Target, a NIPSNAP domain-containing protein: MTITVFIRYRIDPHQRDVFEAYAKRWLSIIPRCGGDLIGYFMPHEGTNDVAYGLISFDSLAAYERYRAILRGDAEGRANFALAEEHKLILGEERTFLRNVVAAQ

Starting minibinder: SNRALDGMSPELRASILRIYLKVIAEDLREEGDDSPDAKKVASLAANAKSPDEVAAGIREIKNPDLRRKVAKLIASV

Structure prediction before any mutation:
Amino acid sequence: MTITVFIRYRIDPHQRDVFEAYAKRWLSIIPRCGGDLIGYFMPHEGTNDVAYGLISFDSLAAYERYRAILRGDAEGRANFALAEEHKLILGEERTFLRNVVAAQ
Amino acid sequence: SNRALDGMSPELRASILRIYLKVIAEDLREEGDDSPDAKKVASLAANAKSPDEVAAGIREIKNPDLRRKVAKLIASV
């Protein structure tokens, strides 16, 4: 059963450029670690402190395996260190959603 | 591939690169690696002032596996 992890980030609006660099790193890291990255989405107009990341997996078990691989990945750990040292993320919500698929 | 740090000042880019290099330097330290190459990575993590200094320092790494790991880290940035 395909799931999508819907991540809502409340970010520091003074460091949107650094958060965008953080998000750009995920474009290569997440697929290498087994995530089906749908995308990262930056604030553009209106609200200036909310961003999103959407990643799909074949199951919650696949998600757990992905997380273990990611924790061992040096590039992933470096990207987490960037977010922590710059305090880019003020809050993070993860919602685990079941994908709706067309009937075959 | 996209350069994640495009459009930033050299100083901000160096600061971010030092954070990345610190993760590798800490891994080397935990592995007990005190080679000249490991010391070079640690020095870049502490002191590099520009992306050009990082690139120059990476070229001086003798161990090809380590050089590739460090180069890959900054190339994705």
């Amino acid at each position: 059963m395909t799931i999508t992890v819907f991540i809502r980030y409340r970010i520091d609006p003074h460091q949107r450029d650094v958060f965008e660099a953080y998000a750009k790193r995920w474009l290569s890291i997440i697929p290498r670690c087994g995530g089906d990255l749908i995308g990262y989405f930056m604030p553009h107009e209106g609200t200036n402190d909310v961003a999103y990341g959407l990643i799909s997996f074949d199951s919650l078990a696949a998600y757990e395996r992905y997380r273990a691989i990611l924790r061992g990945d040096a590039e992933g750990r470096a990207n987490f260190a960037l977010a922590e040292e710059h305090k880019l993320i003020l809050g993070e919500e993860r919602t685990f959603l079941r994908n709706v698929v067309a009937a075959q | 591939s996209n350069r994640a740090l495009d459009g930033m000042s050299p100083e901000l880019r160096a600061s971010i690169l030092r954070i990345y290099l610190k993760v590798i330097a800490e891994d080397l330290r935990e592995e007990g690696d005190d080679s000249p190459d490991a010391k070079k990575v640690a020095s870049l993590a502490a002191n590099a002032k520009s992306p050009d200094e990082v690139a120059a320092g990476i070229r001086e790494i003798k161990n090809p596996d380590l050089r590739r790991k460090v180069a890959k880290l900054i190339a994705s940035v």

The site is a helical surface of the target, with D17, V18, A21, K24 and R25 on one side and a stretch from A74 to H86 on the other. The binder lays its first helix across target A78, A81 and L82, with salt bridges to R77 and E85. Its N-terminal loop lies by target V18 and A21, and its fourth helix approaches R25 and E75. All structures and effects on binding here are computed, not measured.

The D27I+A46V+L73Q variant is predicted to bind more strongly than the start. In the first helix, I27 trades a salt bridge with target R77 for packing against A74 and R77, while binder E30 picks up that charge pairing. In the fourth helix, Q73 keeps leucine's contact with target E75 and adds hydrogen bonds to R25 and the A74 backbone. V46 makes no lasting contact. The credit cannot be divided, and all three go into the current lead.

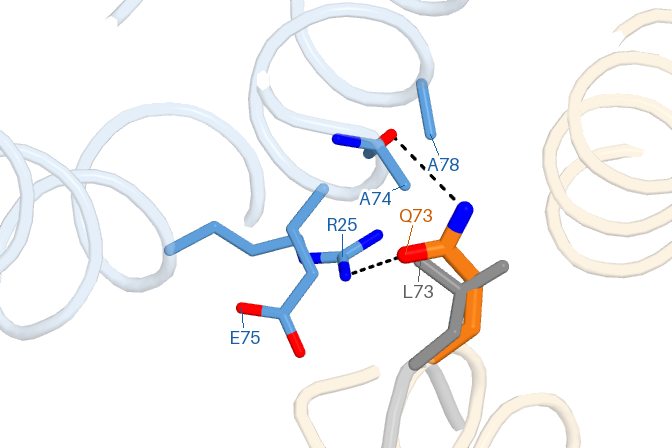
L73Q beside target R25, A74, E75 and A78, with the old side chain gray, the new one orange and the target's residues blue. These views use one predicted model apiece and draw its polar contacts as dashes; the text goes by what most predictions agree on, which may be fewer bonds.

Set against the current lead, I19Y+E30Q has far inferior predicted binding, with no reliable placement on the target. Binder I19 normally nestles against target A81, L82 and E85, and E30 pairs with R77. The tyrosine may be too bulky, the lost charge may matter, or both.

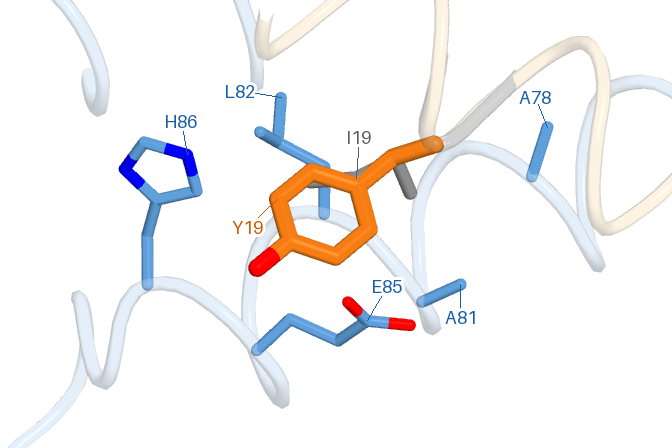
I19Y laid onto the earlier design's pose, near target A81, L82 and E85.

My expectation is that Q73N leaves binding about unchanged. The shorter amide makes the same hydrogen bonds to target R25 and A74 and still touches E75, while binder I16 gains a contact with V18. Either amide seems to serve, and the lead keeps glutamine.

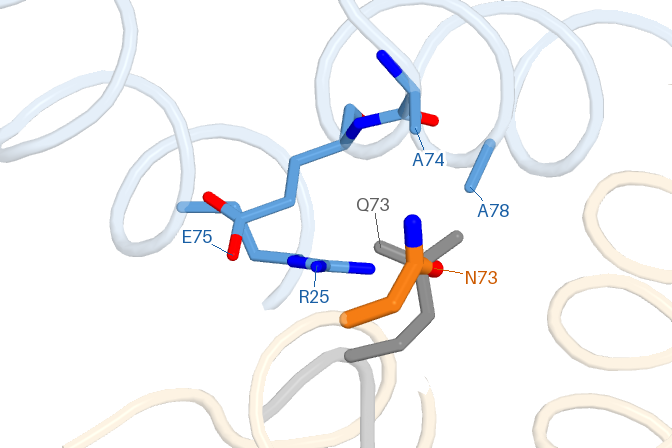
Q73N with target R25, A74 and E75.

For N2W+L5I+M8Y, predicted binding is sharply down, and the model cannot settle on a complex. All three lie in the binder's N-terminal loop, where N2 and L5 only graze target K24 and A21, and M8 rests on D17 and V18. Two new aromatic rings may be more than this loop can accommodate.

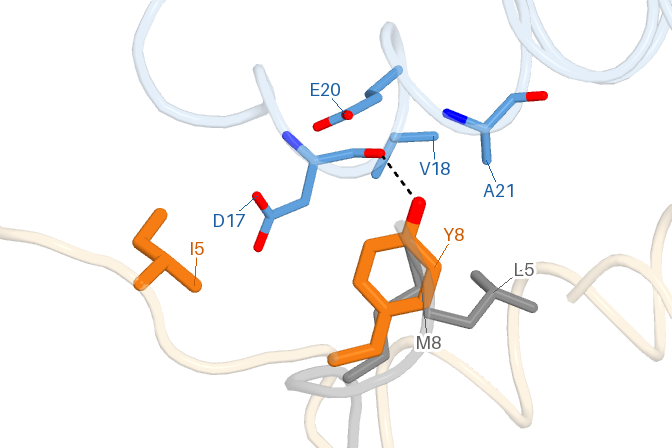
M8Y and L5I near target D17, V18 and A21.

M8Y alone comes out as a severely impaired binder in the prediction, again without a credible pose. This replacement is therefore enough to account for the previous result. Methionine can bend to fit against target D17 and V18, as a rigid phenol ring presumably cannot.

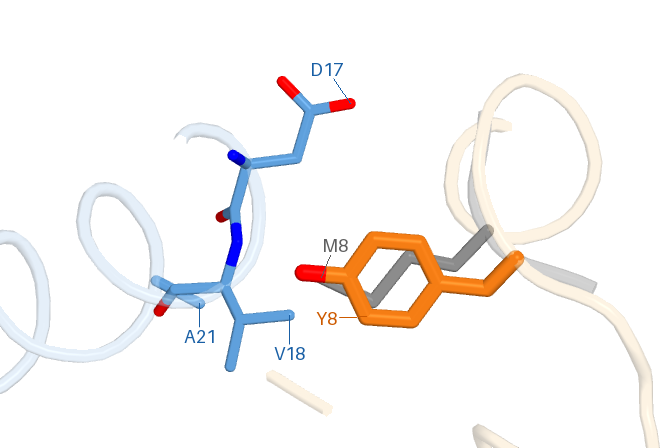
M8Y with target D17, V18 and A21.

The M8N+Y20W+Q73W variant probably binds far less strongly, and its placement is uncertain. It puts a short polar group in the loop, enlarges the ring lying on target R25, A78 and L82, and removes the amide beside A74. Any of these could be responsible.

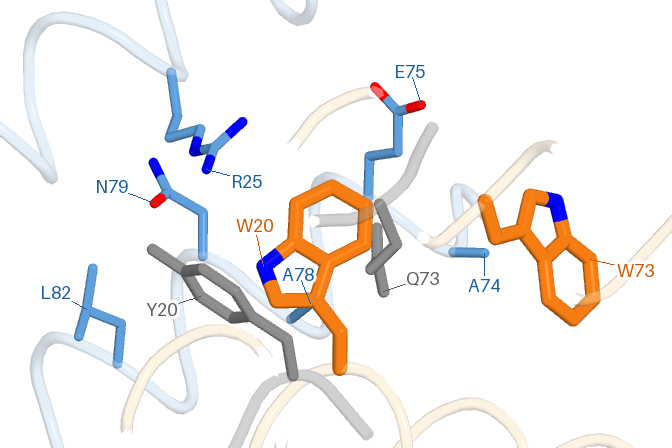
Y20W and Q73W among target R25, A74, E75, A78 and L82.

Compared with the lead, I16W+L66D is computed to be far inferior, with no dependable complex. Binder I16 sits against target L82, where tryptophan may not fit. L66 has no regular target contact, but aspartate is a poor helix former and could unsettle the fourth helix.

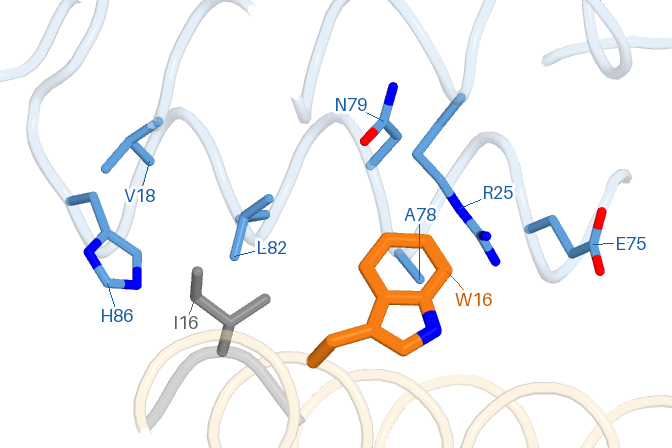
I16W near target V18, A78, L82 and H86.

I expect V23L to weaken binding greatly, since the model no longer docks the binder convincingly. Binder V23 fits against target R77 and A78. Leucine is also nonpolar but reaches farther, so I infer that the helices lie too close here for an extra carbon.

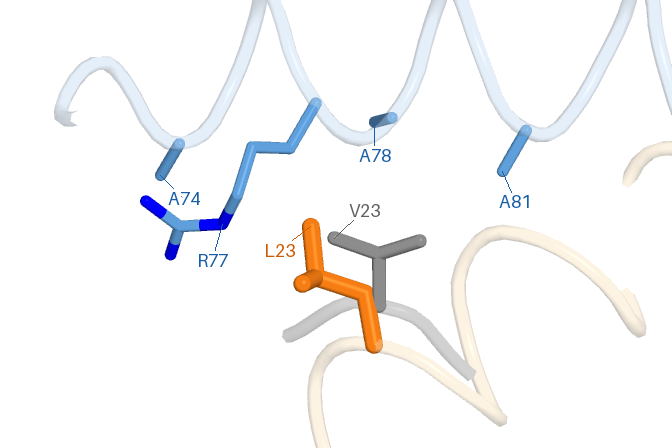
V23L facing target A74, R77, A78 and A81.

The computed call for M8Q+Q73N is that binding falls steeply, and the pose becomes unreliable. Since Q73N alone makes little difference, suspicion falls on M8Q. Glutamine is about as long as methionine, which suggests that the contact with target D17 and V18 needs a nonpolar side chain.

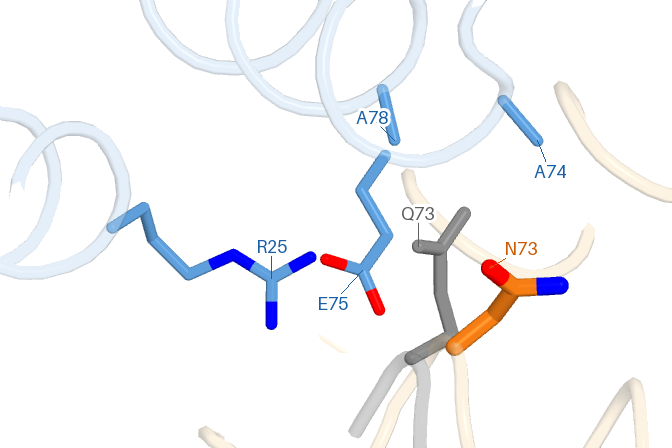
Q73N near target R25, A74 and E75.

The verdict on Y20D+K72A is an improved binder, as modelled. The tyrosine lay across target R25, A78 and L82. Aspartate gives up L82 but keeps A78 and forms a salt bridge with R25, while binder Q73 loses its hydrogen bond to that arginine. K72 only brushed target E75, and A72 makes no steady contact. The salt bridge is an appealing explanation, though removing a lysine near this arginine-rich surface could also help. Both replacements join the lead.

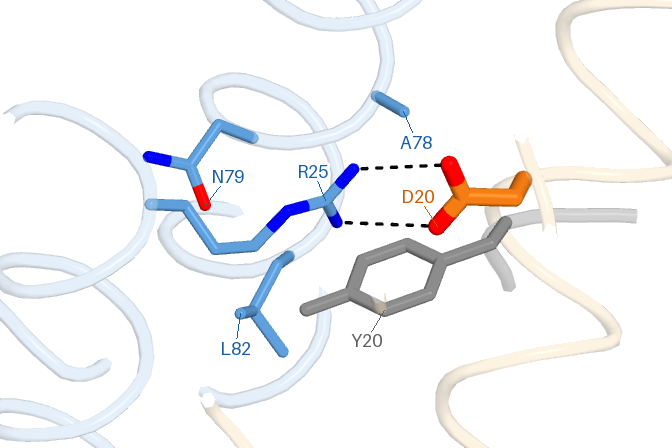
Y20D with target R25, A78 and L82.

The D20M+I27D+V46L variant likely binds much less strongly, and no trustworthy pose emerges. It removes the salt bridge to target R25 and the isoleucine covering A74 and R77, and enlarges binder residue 46, away from the interface. The two lost contacts are plausible causes, but they are not separated here.

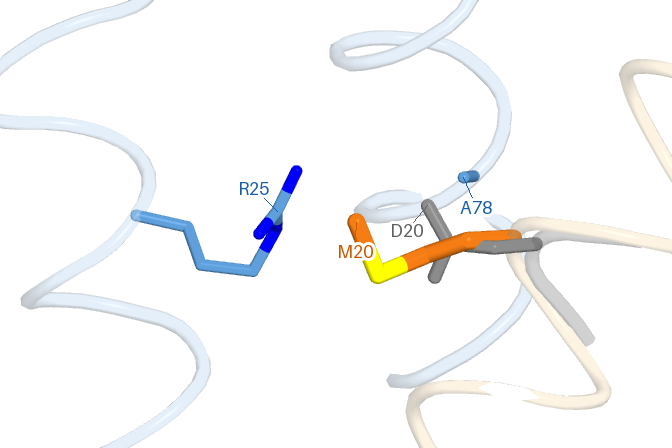
D20M beside target R25 and A78.

Against the current lead, M8L shows superior predicted binding. Methionine in this lead touches target V18, whereas leucine settles against D17, and binder V77 gains a contact with target R25. These small shifts do not clearly explain the gain, but leucine stays nonpolar and compact, unlike the tyrosine, asparagine and glutamine tried here. L8 is carried forward.

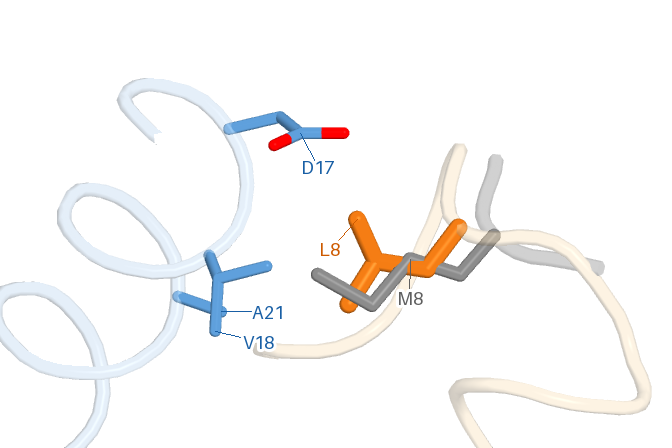
M8L with target D17, V18 and A21.

My reading of the model is that A4L+V23M weakens binding drastically, leaving the complex ill defined. Binder A4 lies against target K24 and R25, and V23 against R77 and A78. Both side chains grow, and the V23L result makes crowding at position 23 a reasonable suspect, without clearing A4L.

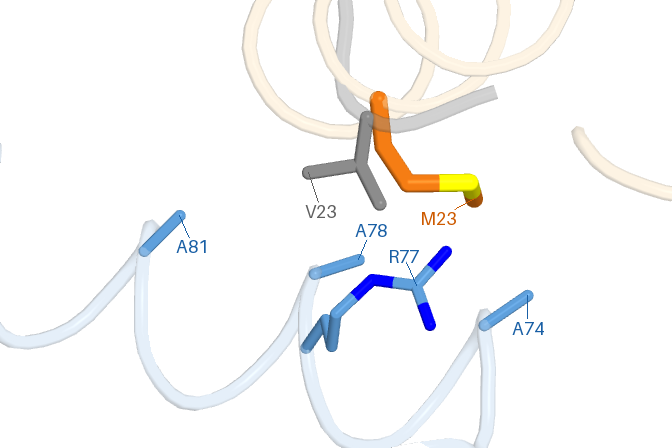
V23M facing target A74, R77, A78 and A81.

For I19Y on its own, predicted binding is far down, with no convincing docking. Binder E30 is intact this time, so the tyrosine suffices. The patch formed by target A81, L82 and E85 apparently suits a branched aliphatic side chain much better than a long aromatic one.

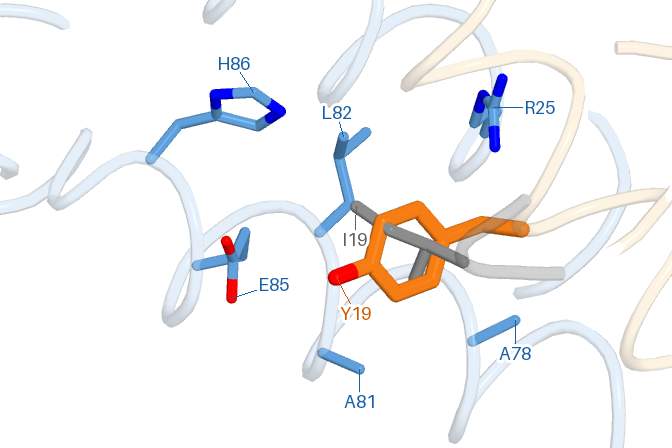
I19Y near target A81, L82, E85 and H86.

S76Y is judged a strongly impaired binder by the model. In the lead, this fourth-helix serine hydrogen bonds to target E75. Tyrosine still touches E75 but loses that bond, perhaps because its hydroxyl sits too far out. One hydrogen bond may not explain so large a drop.

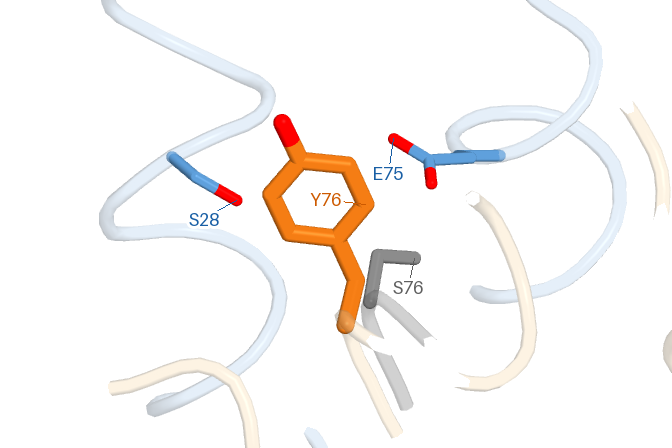
S76Y with target S28 and E75.

The L12F+D20N variant probably binds far less strongly, and its position on the target is unresolved. Binder L12, early in the first helix, rests on target V18, where phenylalanine adds bulk. Asparagine keeps the shape of D20 but lacks the charge that pairs with target R25. Either could be the cause.

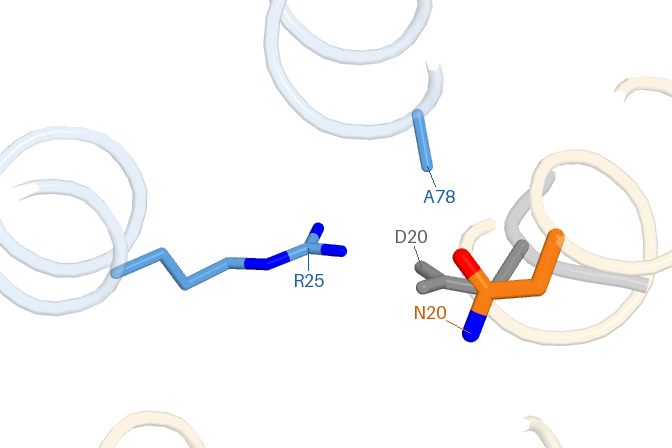
D20N beside target R25 and A78.

Set beside the lead, V77I is predicted to have superior binding. The binder's C-terminal residue leans on target R25 both before and after. No new partner appears, so I can only suppose that the extra carbon covers the arginine's side chain a little better. I77 is kept.

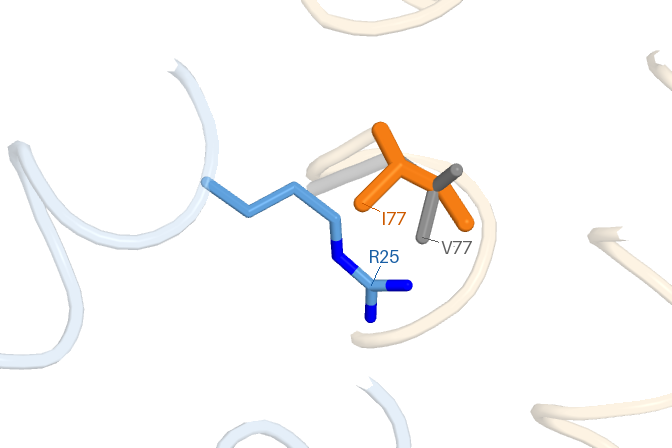
V77I with target R25.

The best design overall is thus M8L+Y20D+D27I+A46V+K72A+L73Q+V77I. Its modelled interface is confident, and its predicted binding is far better than that of the start.

Final sequence: SNRALDGLSPELRASILRIDLKVIAEILREEGDDSPDAKKVASLAVNAKSPDEVAAGIREIKNPDLRRKVAAQIASI

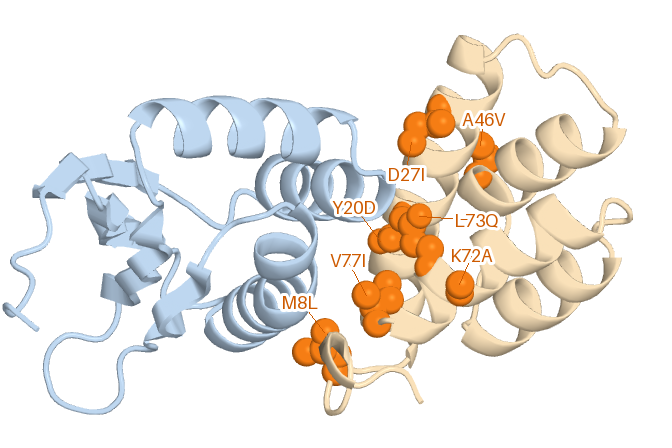
The final complex, with the target pale blue, the binder pale orange and the side chains that differ from the start as orange spheres.

For this target, the predictions favor a first helix that presents modest aliphatic side chains: binder L12 on target V18, I16 on L82, I19 on A81 and L82, V23 on R77 and A78, and I27 on A74 and R77. Complementary charges border this strip, with binder D20 pairing with target R25, K22 with E85, and E26 and E30 with R77. The preferences for D20 and I27 rest only on combined replacements.

At the edges, the predictions favor leucine at binder position 8 against target D17, isoleucine at 77 against R25, an amide at 73 for the A74 backbone, and serine at 76 for E75. They disfavor tyrosine at 8, 19 and 76, lengthening the valine at 23, and probably polar side chains at 8. Every variant that adds or enlarges an aromatic ring is predicted to bind much worse, so this surface seems to want compact side chains that fit closely.